# Shaping a nanobody interface against a DUF3024 protein

The target is a DUF3024 domain-containing protein from Paenibacillus: MDDFTKKRIQKIMNNYTENALPEHIKSQIKVGYKIRGNNVTLFQERQAFRSDQWVQLPIAQFRLAENVWKVYWQDSKNKWHFVDDIEPSENFEAQLEIVNNGHNGVFMLY

The starting binder is a nanobody of 113 residues: DVQLQASGGGSVQAGGSLRLSCVASQNISNINKIGWYRQVPGSQRERVALIYNELLIYAGSVEGRFTISRDNAKNSIYLQMNNLKPEDSAVYYCRADLDGIYWGQGTQVTVSS

Predicted starting complex, target first:
């Protein structure tokens, strides 16, 4: 994606991930994002039970193609699947809101 | 298509215990992401316990009280729920993430004070 769009997405995602979780949850769970090419990946990070390992759990991926954002979920084999009942949209914030609201349990922040 | 059947719900007094079971219609030994979720009417489903690549992940509100386990020979996962509280009352669902998201039918857990 171009630098202007990338900076805009970074501003949205920085604000979102900083404010997504209740304050008492933030000591145990972090929400973060990564931009790679045209893909924005949202993930949860937390420690596994009785472990010092931090685990990164993917929540969703937003893919920009042909000026629209498609929403994807990751299966247990690390493959990404288009969520076909979420319409592609030019409006990234609308797609992020659908993910934030869970979409019938497809996405979970924590 | 994976079919999941959850059972073991019921009514108990606070401080009591229940054991939930979830039986899959096929072999689950190769499923790396499988667990228990719960929902109160009017709220989103929340993750309660998850087996993720042999690691165990619990919601903070249940850690130390609930134990998820797996028996691949019986194609089953379990949720042992101890020291139950009224706020644990919900419909509990098992879920397996494979080539799709597969949900079990819910089992009601009701904890009275």
């Amino acid at each position: 994606m171009d630098d202007f769009t990338k900076k805009r997405i970074q501003k949205i995602m920085n604000n979102y991930t900083e404010n997504a979780l209740p304050e008492h949850i933030k000591s145990q769970i972090k929400v973060g994002y990564k931009i790679r090419g045209n893909n924005v990946t949202l993930f949860q990070e937390r420690q596994a039970f009785r472990s010092d390992q931090w685990v990164q759990l993917p929540i969703a991926q937003f893919r920009l193609a042909e000026n629209v954002w498609k929403v994807y979920w990751q299966d247990s084999k690390n493959k990404w699947h288009f969520v076909d009942d979420i319409e592609p949209s030019e409006n990234f914030e609308a797609q992020l809101e659908i993910v934030n609201n869970g979409h019938n349990g497809v996405f979970m922040l924590y | 298509d994976v079919q999941l059947q959850a059972s073991g719900g019921g009514s108990v007094q606070a401080g009591g215990s229940l054991r939930l079971s979830c039986v899959a219609s096929q072999n689950i030994s190769n499923i790396n992401k499988i667990g228990w979720y719960r929902q109160v009417p009017g709220s989103q489903r929340e993750r309660v316990a998850l087996i993720y690549n042999e690691l165990l992940i619990y919601a903070g509100s249940v850690e130390g009280r609930f134990t998820i386990s797996r028996d691949n020979a019986k194609n089953s996962i379990y949720l042992q729920m101890n020291n139950l509280k009224p706020e644990d009352s919900a419909v509990y669902y098992c879920r397996a993430d494979l080539d799709g998201i597969y949900w079990g039918q819910g089992t009601q857990v009701t904890v009275s004070s």

At the site, the nanobody's CDR2 loop lies against target R46, A48, F49, V55 and L57. CDR3 meets target W73, S76, G105 and V106, while framework residues reach target N101, G105 and M108. Residues are numbered sequentially along each chain, without an antibody numbering scheme.

Every structure and binding outcome here comes from computation, with no experiment behind it. Each mutant is built from, and compared with, the best design so far, called the reference.

## CDR2 and the neighboring loops

The first mutant carries L56->P + Y58->H. Binder L56 shares a backbone hydrogen bond with target F49, while binder Y58 rests on F49 and bonds through its backbone to target R46. With these swaps on the binder, predicted binding is down against the reference. Those contacts survive and others appear, including proline against F49, but binder W103 leaves target M108. The contacts do not clearly explain the decline, and neither swap can be blamed alone.

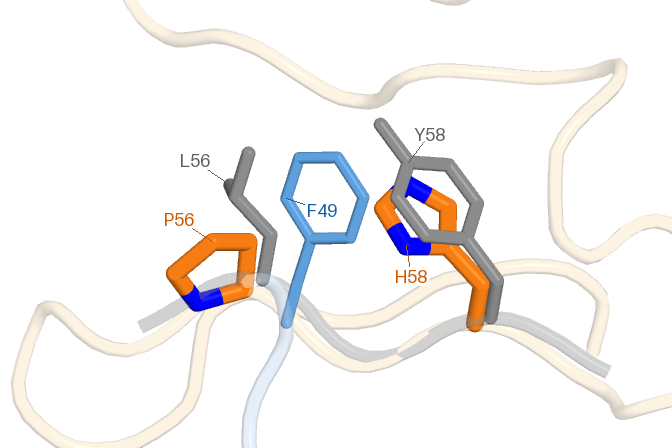
L56->P + Y58->H beside target F49, with old side chains in gray, new ones in orange and target residues in blue. Here and below, any dashes link polar atoms that lie close in one sampled model; the text follows the consensus of the predictions, so the two can differ.

N32->M + L50->I alters binder residues that only graze target S76 and L57, respectively. Introduced into this binder, the pair is a large setback for predicted binding. Methionine now rests against S76, and isoleucine remains at the margin of target L57. So small a change in contacts leaves the size of the loss unexplained.

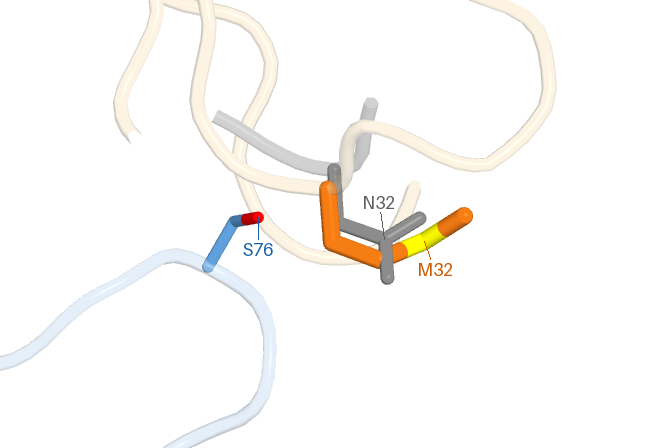
N32->M beside target S76.

Y52->W + L55->Q replaces a tyrosine that lies on target V55 and L57 and a leucine that lies on target A48. This mutant's predicted affinity decreases sharply. It cannot be placed on the target with confidence, so its contacts are unknown. A bulkier ring may fit poorly, or a polar amide may suit the nonpolar patch less well, but the effects cannot be separated.

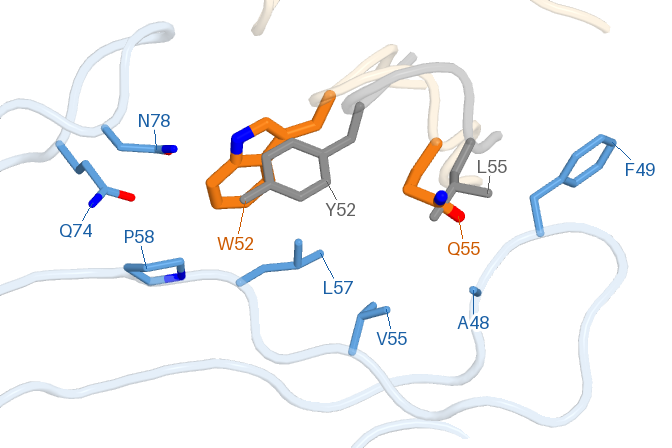
Y52->W + L55->Q among target residues including A48, F49, V55 and L57.

Y52->I changes only the tyrosine covering target V55 and L57. Upon this swap, the complex is predicted to form less readily. Isoleucine scarcely reaches target L57, although binder I57 picks up contact with V55. The shorter, branched side chain probably cannot cover the surface that the ring does.

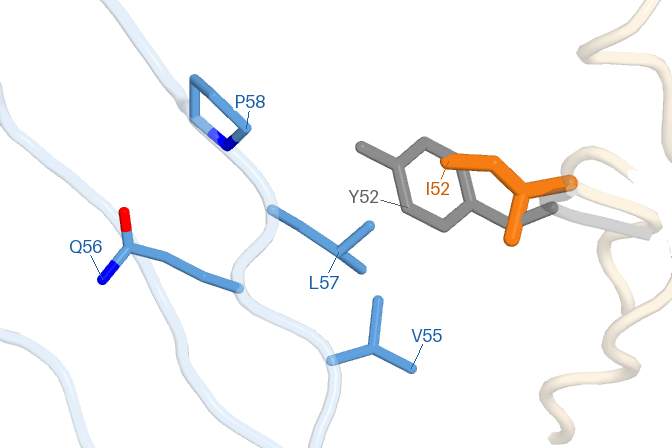
Y52->I beside target V55, Q56, L57 and P58.

Y52->I + D99->S repeats that swap and also replaces an aspartate on the fringe of target W73, D75 and H81. Following these swaps, modelled binding is reduced. Binder I52 only skims target V55 and L57, and S99 stays peripheral. Binder I57 again gains V55, while W103 loses target M108. Removing the charge at 99 evidently does not make up for the missing ring, and the starting design remains the reference.

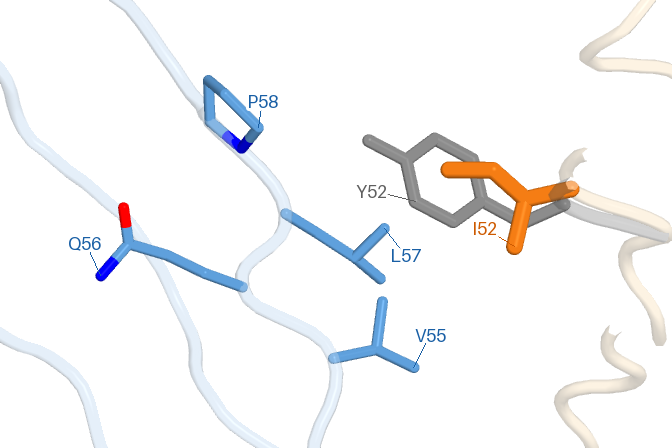
Y52->I in the double mutant, beside target V55, Q56, L57 and P58.

## Across CDR2 and CDR3

I57->F + G100->S changes an isoleucine that sits against target R46 and L57 and a glycine that brushes target W73. In a word, the prediction is better. Phenylalanine keeps the old partners and adds target Q47, A48 and V55, while serine stays marginal. Elsewhere, binder D97 gains contact with W73, binder W103 loses target M108, and binder R47 approaches the like charge of target R46. Broader packing at 57 is a plausible cause, though neither swap is tested alone. Both enter the reference.

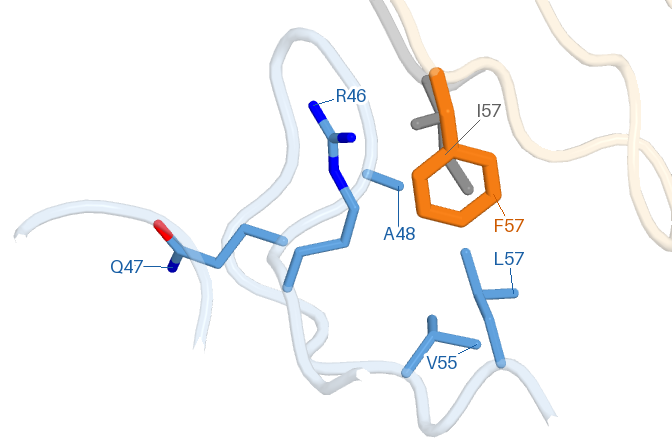
I57->F among target R46, Q47, A48, V55 and L57.

L98->H replaces a CDR3 leucine in glancing contact with target W73, D75, S76 and H81. With this swap, computed binding is about level with the reference. Histidine just reaches W73, D75 and S76, which suggests that neither side chain contributes much. The swap is not kept.

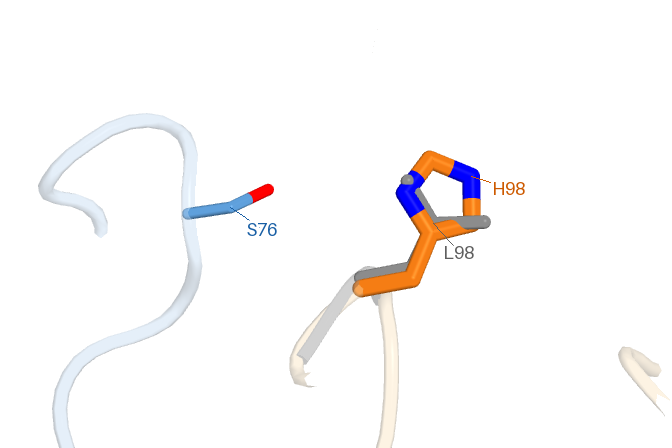
L98->H beside target S76.

F57->N puts a small amide in place of the ring that spans target R46, Q47, A48, V55 and L57. In this binder, it is a severe setback for predicted binding. No reliable bound arrangement emerges. The likely reason is that this patch needs nonpolar bulk, whereas asparagine covers little surface and is costly to take out of water.

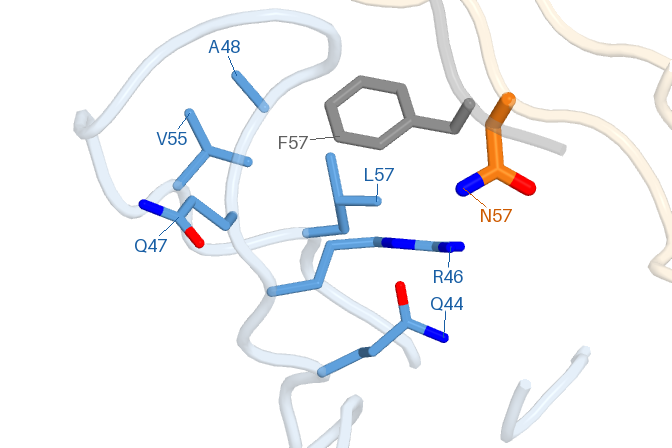
F57->N among target Q44, R46, Q47, A48, V55 and L57.

L55->V shortens the CDR2 side chain resting on target A48. The mutant's expected affinity decreases. Valine still meets A48, but binder Y52 loses its contact with target V55. Leucine may therefore help to position its neighbors as well as making a contact of its own.

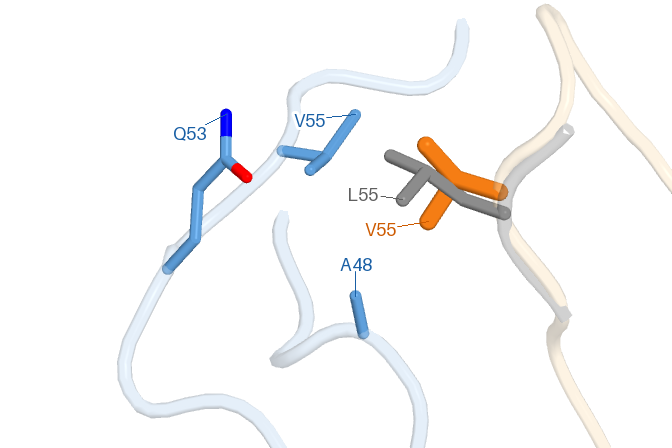
L55->V beside target A48, Q53 and V55.

D97->S replaces a CDR3 aspartate that leans on target W73 and hydrogen-bonds through its backbone to target S76. Upon this swap, the complex is predicted to form about as readily. Serine retains these contacts and adds a backbone-to-backbone bond with S76, which binder I31, N32 and K33 also engage in new ways. The negative charge seems dispensable, yet the added contacts bring no clear gain. The reference keeps D97.

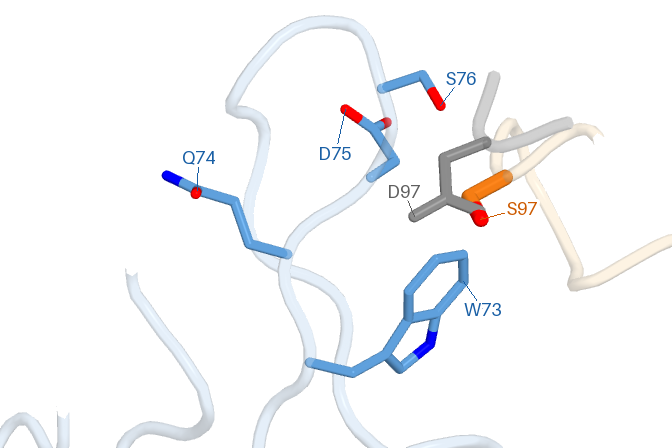
D97->S beside target W73, Q74, D75 and S76.

R95->Y + S100->L changes an arginine that hydrogen-bonds to the backbone of target G105 and a serine at the edge of target W73. Following these CDR3 swaps, predicted binding is greatly reduced. The mutant has no dependable placement on the target. Losing arginine's long reach to the backbone could be responsible, as could crowding by leucine.

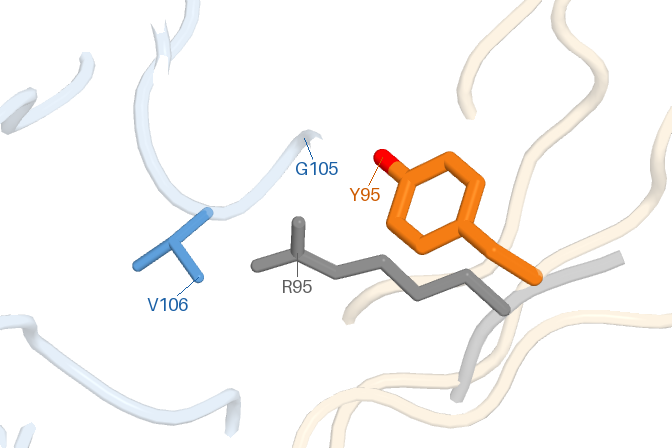
R95->Y beside target G105 and V106.

F57->Y + S100->G adds a hydroxyl to the ring lying across target R46, Q47, A48, V55 and L57, and restores glycine near target W73. The predicted result, in a word, is worse. Tyrosine keeps the ring's partners except V55, which binder Y52 also loses, and glycine remains peripheral. Binder D97 leaves W73, and binder Q44 loses its bond to the backbone of target N101. The hydroxyl may disturb packing around V55, although the glycine could contribute.

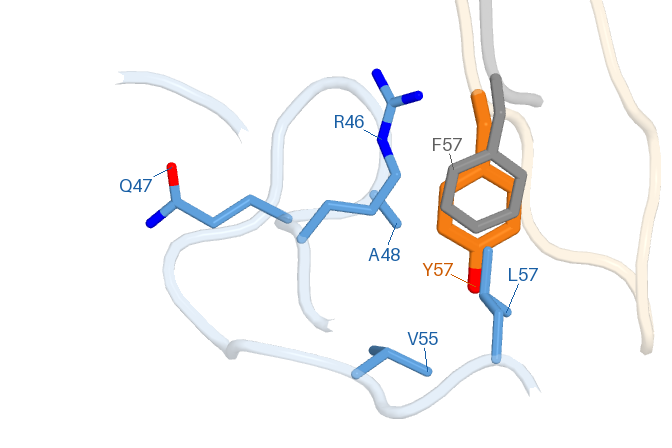
F57->Y among target R46, Q47, A48, V55 and L57.

D97->W places an indole ring where aspartate meets target W73 and S76. With this swap on the binder, computed binding is far below the reference. Tryptophan lies against target W73, D75 and S76 and bonds through its backbone to S76, so lost contacts do not explain the result. Since serine is tolerated here, the large ring may strain the fit of the loop.

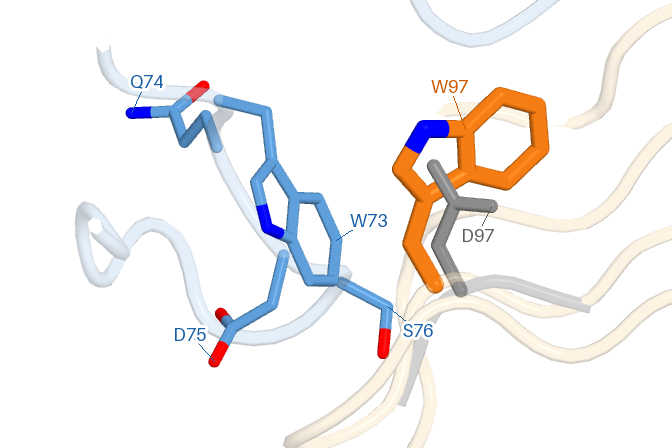
D97->W beside target W73, Q74, D75 and S76.

## CDR1 and the target loop around S76

N30->D + K33->R changes an asparagine that just reaches target K77 and a lysine resting on target S76. The mutant's predicted affinity increases. Binder D30 forms a salt bridge with K77. Binder R33 stays on S76, bonds to it through its own backbone, and hydrogen-bonds to the side chain of target Q74 and the backbones of Q74 and D75. Binder I31 and N32 also engage S76, and N32 bonds to target N78, while binder Q44 loses its bond to target N101. Charge pairing and arginine's broad hydrogen-bonding group may both help, but their shares are unknown. Both swaps are carried forward.

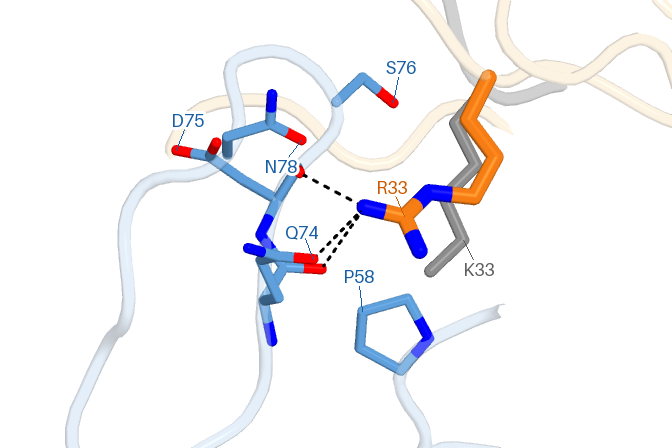
K33->R among target P58, Q74, D75, S76 and N78.

I31->L moves the branch point of a side chain that now lies on target S76. Upon this swap, the complex is expected to form more readily. Leucine reaches target K77 as well as S76, although binder R95 loses a bond to the backbone of target V106. Its shape probably fits this loop better, and L31 joins the reference.

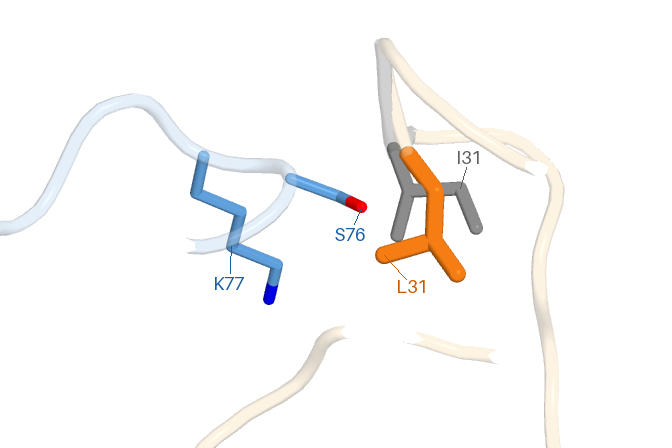
I31->L beside target S76 and K77.

## CDR2 and the target patch around V55

F57->L substitutes an aliphatic side chain for the ring that covers target R46, Q47, A48, V55 and L57. Following this swap, modelled binding is enhanced. Leucine keeps R46, A48 and V55, and binder L50 now settles against target L57. In CDR1, N32 gains a bond to the backbone of target S76 and R33 to target N78, while L31 leaves target K77. A more compact nonpolar residue may let the surrounding interface close more comfortably. This mutant becomes the reference.

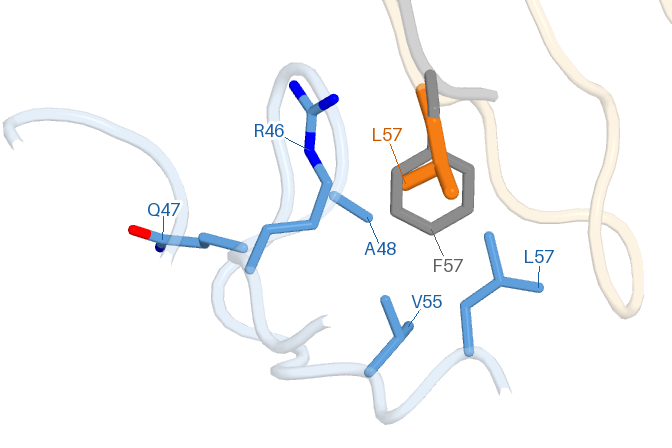
F57->L among target R46, Q47, A48, V55 and L57.

L57->Y replaces the binder leucine that touches target R46, A48 and V55. Summed up in a word, the prediction is worse. Tyrosine meets target R46, Q47 and A48 but misses V55. The newly gained bonds of binder N32 and R33 disappear, although L31 regains target K77 and R33 the backbone of target Q74. Both mutants with tyrosine at 57 lose contact with V55, suggesting that the hydroxyl-bearing ring sits poorly here. Leucine stays.

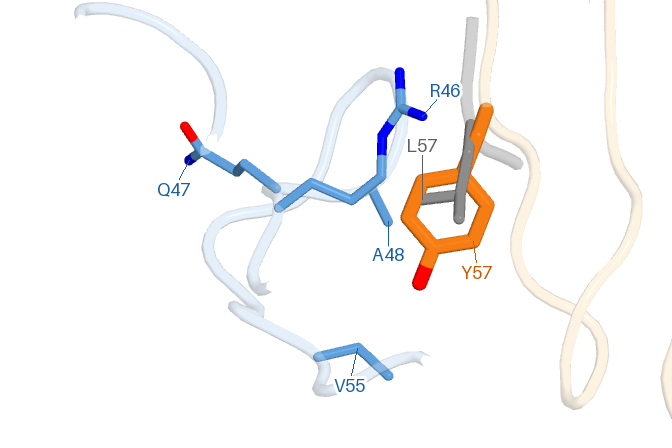
L57->Y among target R46, Q47, A48 and V55.

## The whole interface

The best design overall has this sequence: DVQLQASGGGSVQAGGSLRLSCVASQNISDLNRIGWYRQVPGSQRERVALIYNELLLYAGSVEGRFTISRDNAKNSIYLQMNNLKPEDSAVYYCRADLDSIYWGQGTQVTVSS

It differs from the start by N30->D + I31->L + K33->R + I57->L + G100->S. Its predicted binding is far better, and its interface is modelled with confidence.

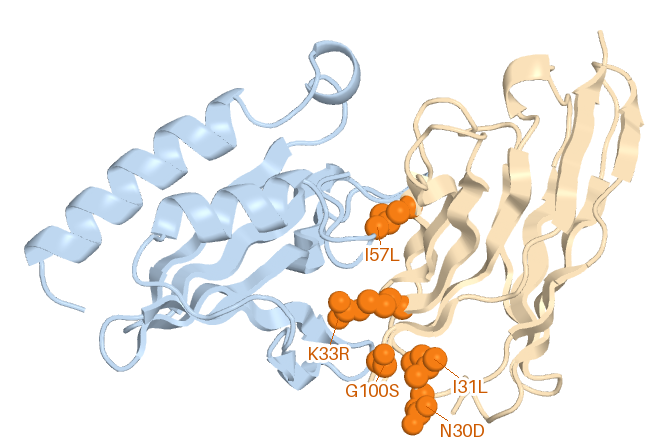
The final complex, with the target in pale blue, the binder in pale orange and the side chains that differ from the start as orange spheres.

Against the target patch formed by R46, A48, V55 and L57, the predictions favor well-fitted hydrophobic packing from CDR2. Binder position 57 does best with leucine, which outperforms phenylalanine, while tyrosine and especially asparagine fare poorly. Tyrosine is preferred to isoleucine at 52, and leucine to valine at 55. Binder L56 and Y58 hold target F49 alongside them.

Along target Q74 to N78, the predictions favor polar complementarity from CDR1: an acidic residue at 30 facing target K77 together with arginine at 33, with leucine at 31 and the original asparagine at 32 between them. Binder position 97 is best kept small, as aspartate or serine. The favored design also retains R95 against target G105, I101 against target W73 and V106, and Y37 and W103 against target M108, though none of these is tested alone. Above all, the predictions argue against a small polar residue at 57 and a bulky ring at 97, even when that ring touches more of the target.